A binder to this site on the Nitrososphaera output domain-containing protein must cover a largely hydrophobic helical surface bordered by acidic side chains, whose charges are costly to bury without a partner. The structures and binding effects described here come from computation, not experiment.

Target sequence: MVDAETLAEAILDSLKEIFGPPVFHSLMELIAEDYLGEMDARTAIIERPDLFERAFVGLLGEAGKKILADICEGLCAEFLLDENAADLKTGDLAECMAIIIPKS

Starting nanobody: EVQLQASGGGFVQPGGSLRLSCAASGYDLSSYGMGWFRQAPGKEREFVSAISAGSGGTTYYADSVKGRFTISRDNSKNTVYLQMNSLRAEDTATYYCAPWVEGLPPEVLIKLGYWGQGTQVTVSS

Predicted starting complex, target first:
């Protein structure tokens, strides 16, 4: 079973691998302080992935878009077990998570 | 804690050479990259050169230094070097090293505060 917390952990792990732990931690704090108000990055990914993506892309521009798109593509490949995961291309983090999380 | 120590600056005549070093701790150069930036008095910091992670590493240079500067690294010493040849007066600046991640804008790197003390390079006849 895949839920928002599992996906948030996978997204954060991917970002940490891309940036390295010291840059990752500083970057997540900057995003939270300057863009997310009182919400930390993990909570934003779980509860408001649209807001997290807006903040992340607002800070990193086109590079941020590509990073999130690549992460979404990898998540779809891993959790949907879909051989056509590349055909589920979305630049929208919230949409990606909604596709992966099963509905009750 | 990431610590970056730039050194090797000095006073040199036009046409001369200097080699800068950036020793890193808490930041693994075999896994992540490093960049050089410089700032002349009254000017904004600007990108000079970068080397990506991995064996060999891809190198990047600002147009103003291509052919004159060479970036390299020694992963066993966790150190990045900038060999500066054919130095000109306009190369006078404080030189800084900072983490470099492919795709991360330099402006964001400035906000993260990994600058440390720079090393002064002065080129004058």
């Amino acid at each position: 079973m895949v839920d928002a917390e599992t996906l948030a952990e996978a997204i954060l792990d991917s970002l940490k691998e891309i940036f390295g732990p010291p840059v990752f931690h500083s970057l997540m704090e900057l995003i939270a302080e300057d863009y997310l108000g009182e919400m930390d990055a993990r909570t934003a990914i779980i509860e408001r992935p649209d807001l997290f993506e807006r903040a992340f892309v607002g800070l990193l521009g086109e590079a941020g878009k590509k990073i999130l798109a690549d992460i979404c593509e990898g998540l779809c490949a891993e959790f949907l077990l879909d051989e056509n995961a590349a055909d589920l291309k979305t630049g929208d983090l919230a949409e990606c998570m909604a596709i992966i999380i099963p509905k009750s | 804690e990431v610590q970056l120590q730039a050194s090797g600056g000095g006073f040199v005549q036009p046409g001369g050479s200097l080699r800068l070093s950036c020793a890193a701790s808490g930041y693994d150069l075999s896994s992540y990259g490093m960049g050089w930036f410089r700032q002349a008095p009254g000017k904004e910091r600007e990108f000079v050169s970068a080397i990506s992670a991995g064996s060999g590493g891809t190198t990047y240079y600002a147009d103003s230094v291509k052919g004159r500067f060479t970036i390299s690294r020694d992963n066993s010493k966790n150190t990045v070097y900038l060999q500066m040849n054919s130095l000109r007066a306009e190369d006078t600046a404080t030189y800084y090293c900072a983490p470099w991640v492919e795709g991360l804008p330099p402006e964001v790197l400035i906000k993260l505060g990994y600058w440390g003390q720079g090393t002064q390079v002065t080129v004058s006849s």

Numbering runs sequentially along each chain rather than following an antibody scheme, and all substitutions are in the binder. The starting design, which is the first running best, makes most of its contacts through CDR3.

## Step 1: p.Pro105Ile

Binder Pro105, in CDR3, grazes target Leu60. With isoleucine here, predicted binding is weaker, and the substitution is dropped. The variant cannot be placed reliably on the target. Proline's backbone constraint may help shape the loop in this background.

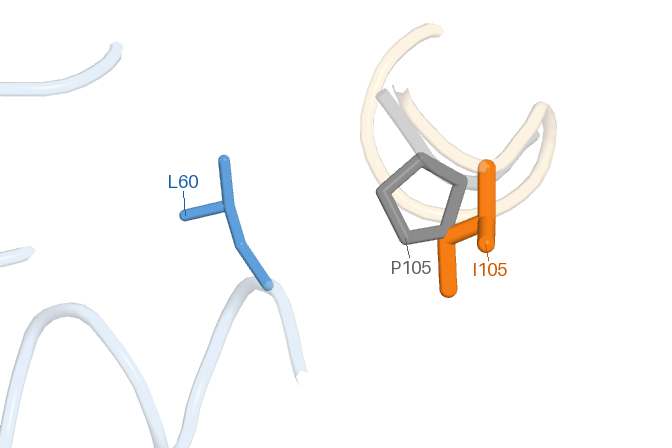
Close-up of p.Pro105Ile with target Leu60, showing the old side chain in gray, the new one in orange and target residues in blue. The close-ups each come from a single predicted structure, whose polar contacts are dashed; the text follows the consensus of the predictions, so the two can differ.

## Step 2: p.Gly26Leu

Binder Gly26, in CDR1, has no consistent target contact. Leucine is predicted to be tolerated, without a gain, so the running best stands. It makes no lasting contact either, which probably explains the neutral result.

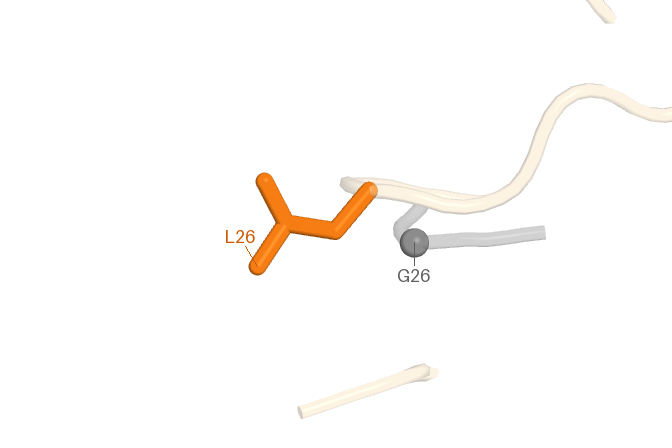
Position of p.Gly26Leu, with the old binder overlaid on the new pose and no target residue near enough to draw.

## Step 3: p.Leu104Ile and p.Pro105Ile

In CDR3, Leu104 lies against target Phe19 and Leu60, while Pro105 brushes Leu60. Predicted binding is about the same, and neither substitution is kept. Ile104 preserves both contacts, Ile105 has no stable partner, and binder Leu112 gains a backbone hydrogen bond to target Ser26. Alongside step 1, this suggests that the cost of Ile105 depends on its neighbour.

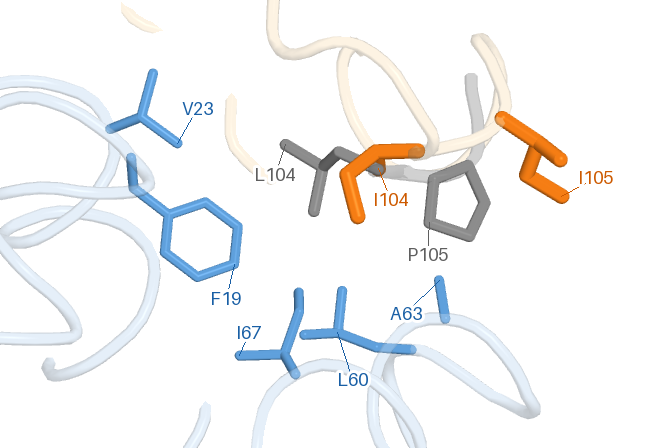
Close-up of p.Leu104Ile and p.Pro105Ile with target Phe19, Val23, Leu60, Ala63 and Ile67.

## Step 4: p.Glu102Phe and p.Leu112Phe

CDR3 residue Glu102 has no regular partner, whereas Leu112 rests on target Ser26 and Leu27. The two phenylalanines are expected to reduce affinity and are discarded. No dependable pose emerges, and neither substitution can be singled out as the cause.

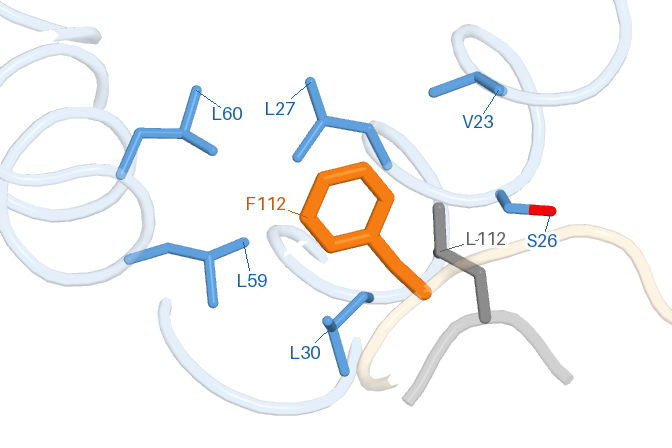
Close-up of p.Leu112Phe with target Val23, Ser26, Leu27, Leu30, Leu59 and Leu60.

## Step 5: p.Tyr32Asn and p.Leu104Tyr

Tyr32, in CDR1, covers target Phe19, Gly20 and Pro21, and binder Leu104 meets Phe19 and Leu60. The predicted effect is negative, leaving the running best unchanged. The pose is uncertain. Losing a ring at 32, crowding position 104, or both could disturb the packing around Phe19.

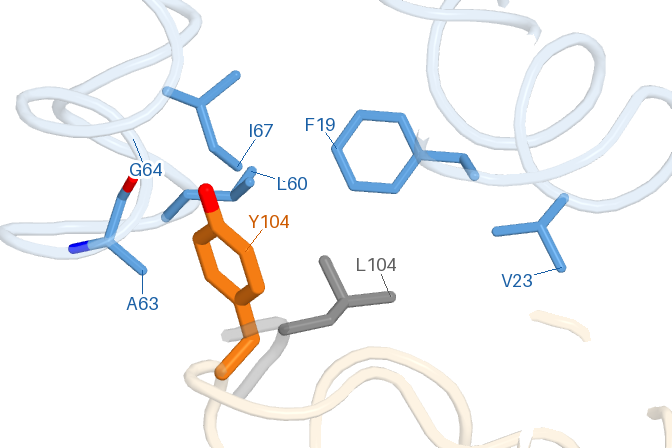
The p.Leu104Tyr variant overlaid on the earlier pose, with target Phe19, Val23, Leu60, Ala63, Gly64 and Ile67.

## Step 6: p.Lys111Arg and p.Tyr114Ile

Near the end of CDR3, Lys111 only skims target Leu59, and Tyr114 contacts target Pro22. The pair is expected to enhance affinity and joins the running best. Arg111 lies along target Leu30 and forms a salt bridge with Asp34, while Ile114 reaches Pro22, Val23 and Ser26. Arginine's long chain and charged tip plausibly suit a hydrophobic surface with an acidic edge, though either substitution could contribute.

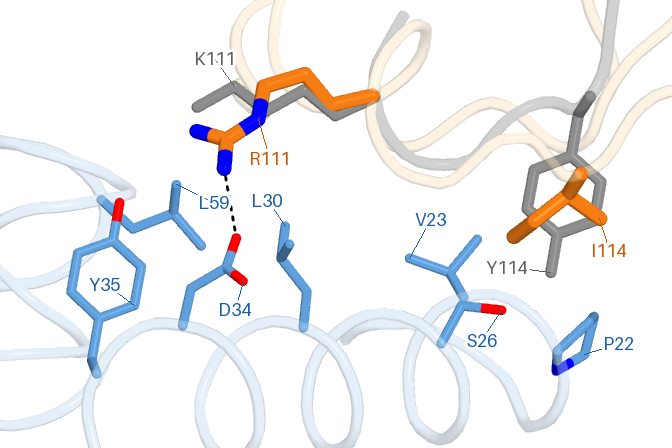
Close-up of p.Tyr114Ile and p.Lys111Arg with target Pro22, Val23, Ser26, Leu30, Asp34, Tyr35 and Leu59.

## Step 7: p.Leu104Val

Binder Leu104 still sits against target Phe19 and Leu60. The valine variant is predicted to bind more tightly and becomes the running best. Its partners are the same, so contacts alone do not explain the gain. A shorter side chain may let the loop settle more comfortably.

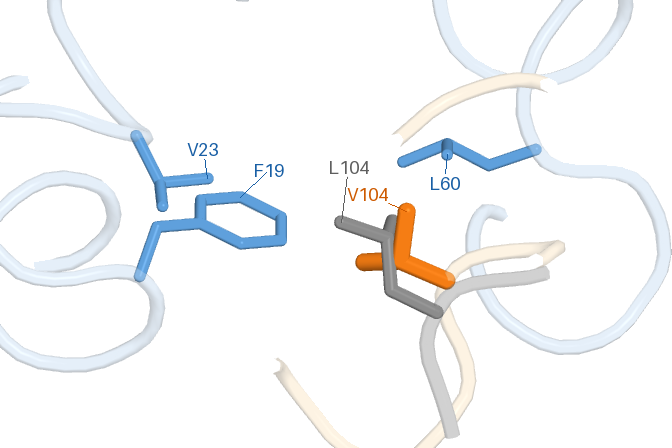
Close-up of p.Leu104Val with target Phe19, Val23 and Leu60.

## Step 8: p.Leu112His

Binder Leu112 now nestles among target Val23, Ser26, Leu27 and Leu30. Histidine is predicted to be severely damaging and is not retained. No trustworthy pose is found. In this version of the loop, a polar ring may be a poor replacement for leucine's hydrophobic packing.

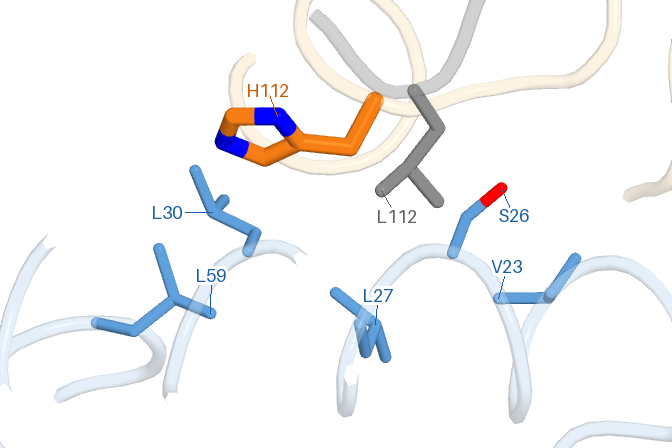
Close-up of p.Leu112His with target Val23, Ser26, Leu27, Leu30 and Leu59.

## Step 9: p.Gly113Tyr

Gly113, in CDR3, makes no persistent target contact. With tyrosine, predicted binding is weaker, so glycine stays. The ring just reaches target Val23, while binder Tyr32, Val108 and Arg111 lose their packing against target Phe19, Leu59 and Leu30, respectively. These scattered losses suggest that the added bulk shifts the binder.

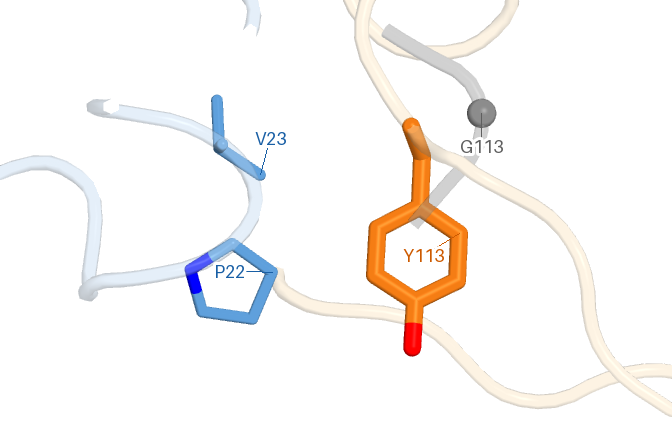
Close-up of p.Gly113Tyr with target Pro22 and Val23, the old binder overlaid on the new pose.

## Step 10: p.Arg111Asp

Binder Arg111 contacts target Leu30 and pairs with Asp34. Aspartate is expected to reduce affinity, and arginine remains. Asp111 holds neither contact, probably because it is short and carries the same charge as the target's acidic edge.

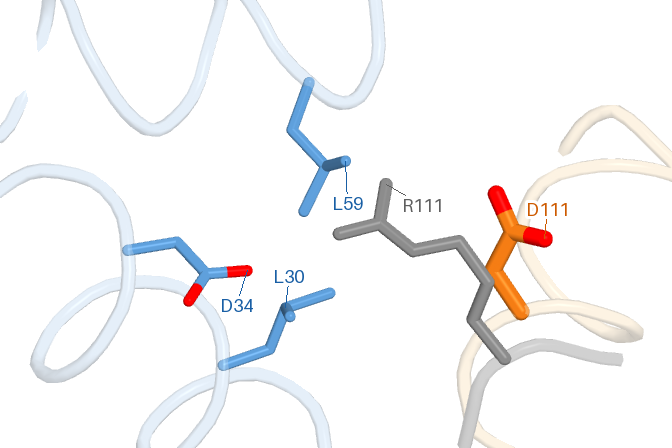
Close-up of p.Arg111Asp with target Leu30, Asp34 and Leu59.

## Step 11: p.Gly103Tyr and p.Leu109Ile

Within CDR3, Gly103 lightly touches target Ala63, and Leu109 has no steady partner. Together the substitutions are predicted to be advantageous, and both are carried forward. Tyr103 reaches target Ile18 and Ile67, Ile109 stays out of regular contact, and binder Pro99 loses target Val23. The ring may cover additional hydrophobic surface, but an effect of Ile109 on loop shape cannot be excluded.

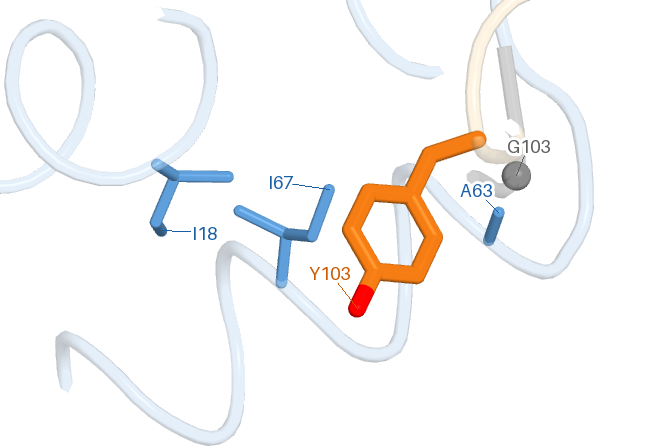
Close-up of p.Gly103Tyr with target Ile18, Ala63 and Ile67.

## Step 12: p.Leu112His

In the updated loop, binder Leu112 again contacts target Val23, Ser26, Leu27 and Leu30. The predicted effect of histidine is positive, and it enters the running best. His112 lies against target Ser26, Glu29 and Leu30, with a hydrogen bond to Glu33 and a backbone hydrogen bond to Ser26.

Elsewhere, binder Pro99 gains target Pro22, Tyr103 trades Ile67 for Ala63, Val104 trades Leu60 for Val23, and Ile114 loses Val23. Only positions 103 and 109 differ from step 8, so one or both probably permit a seating in which histidine finds polar partners.

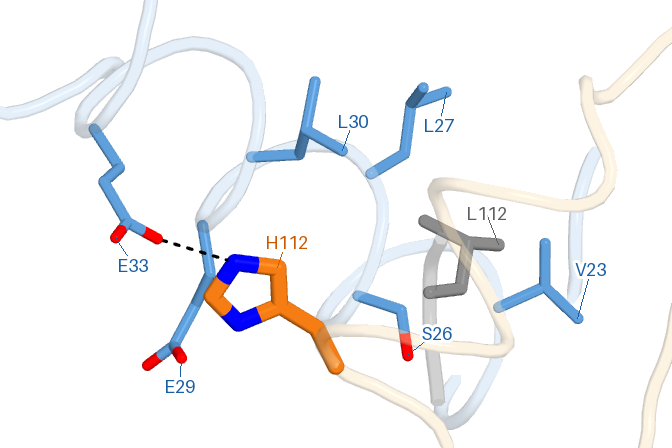
Close-up of p.Leu112His with target Val23, Ser26, Leu27, Glu29, Leu30 and Glu33.

## Step 13: p.His112Tyr and p.Ile114Tyr

Binder His112 hydrogen-bonds to target Ser26 and Glu33 and touches Glu29 and Leu30, while Ile114 meets target Pro22. The double variant is predicted to bind far more weakly and is set aside. Its placement is unreliable. Two larger rings may crowd the helix, although the starting design accommodates Tyr114 and the separate effects are unknown.

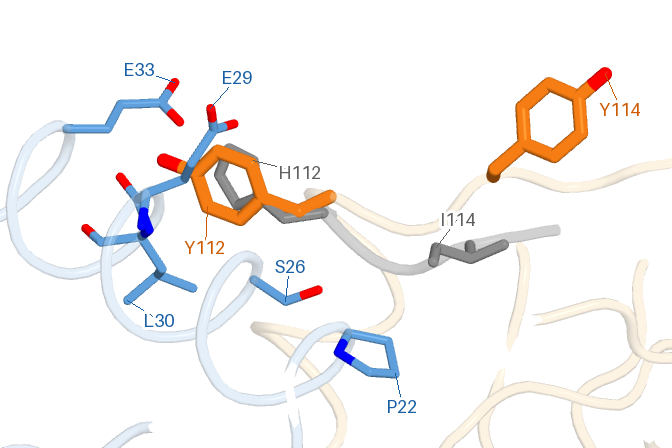
The p.His112Tyr and p.Ile114Tyr variant overlaid on the earlier pose, with target Pro22, Ser26, Glu29, Leu30 and Glu33.

## Step 14: p.Tyr32Leu

Binder Tyr32 now hydrogen-bonds to the backbone of target Glu17 and covers Phe19 and Gly20. Leucine is expected to reduce affinity sharply, so tyrosine is kept. Leu32 makes only glancing contact with Phe19. Both the flat ring and its hydroxyl probably matter, consistent with step 5.

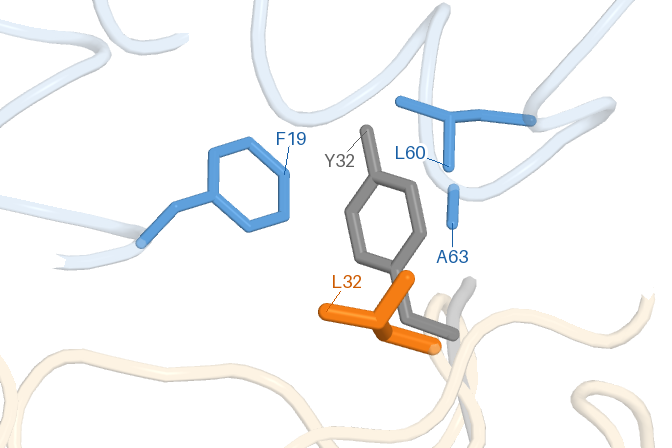
Close-up of p.Tyr32Leu with target Phe19, Leu60 and Ala63, the old binder overlaid on the new pose.

## Step 15: p.Val104Gly and p.Ile109Leu

Binder Val104 contacts target Phe19 and Val23, and Ile109 now also touches Val23. Predicted binding is much weaker, and the running best is unchanged. No convincing pose results. Glycine removes a hydrophobic side chain and may loosen the loop, but the return to Leu109 could share responsibility.

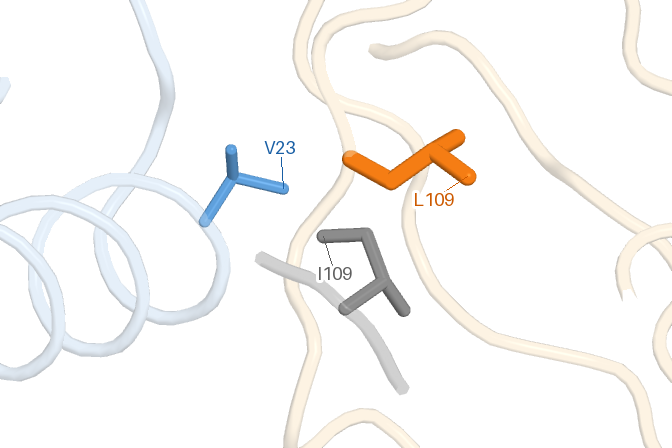
The p.Ile109Leu variant overlaid on the earlier pose, with target Val23.

## Step 16: p.Glu107Asp

Glu107, in CDR3, leans on target Leu30, close to the like-charged Asp34. Aspartate is predicted to be tolerated but brings no gain and is not adopted. It retains only marginal contact with Leu30. Any relief from repulsion may be offset by the lost packing.

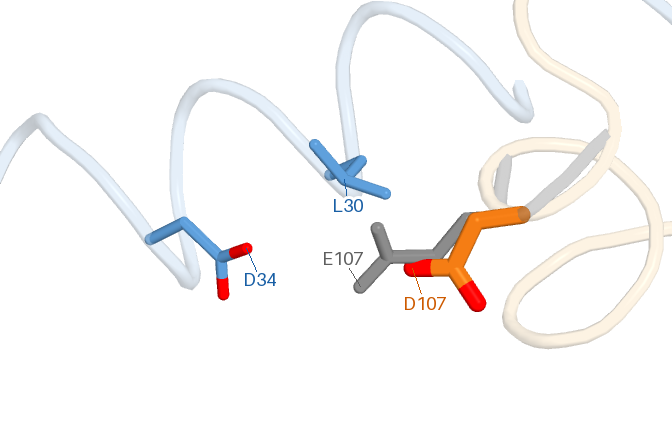
Close-up of p.Glu107Asp with target Leu30 and Asp34.

## What the target wants from a binder

The overall best design comes from step 12 and carries p.Gly103Tyr, p.Leu104Val, p.Leu109Ile, p.Lys111Arg, p.Leu112His and p.Tyr114Ile. Its interface is modelled with confidence, and it is predicted to bind far more tightly than the starting nanobody.

Final sequence: EVQLQASGGGFVQPGGSLRLSCAASGYDLSSYGMGWFRQAPGKEREFVSAISAGSGGTTYYADSVKGRFTISRDNSKNTVYLQMNSLRAEDTATYYCAPWVEYVPPEVIIRHGIWGQGTQVTVSS

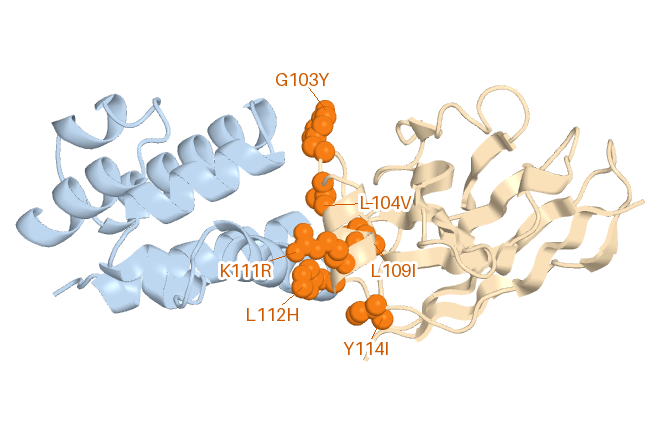
The whole final complex, with the target in pale blue, the binder in pale orange and side chains that differ from the start as orange spheres.

The predictions favor compact hydrophobic side chains over the target's nonpolar centre. Binder Val101 and Val104 cover target Phe19 and Val23, Val108 meets Leu27, Leu30 and Leu59, Ile109 touches Val23, and Ile114 rests on Pro22. Rings suit the margins, with binder Tyr32 by target Glu17 to Gly20 and Tyr103 by Ala63.

At the acidic edge, the predictions favor a long cation at binder position 111, where arginine ultimately pairs with target Glu33 and Asp34. They also favor hydrogen-bonding histidine at 112, though only in the loop carrying Tyr103 and Ile109.

They argue against replacing binder Tyr32, placing an acid at 111 or adding bulk at 113. Glycine or tyrosine at 104 and larger rings at 112 also look unfavorable, with less certainty because each appears only alongside another substitution.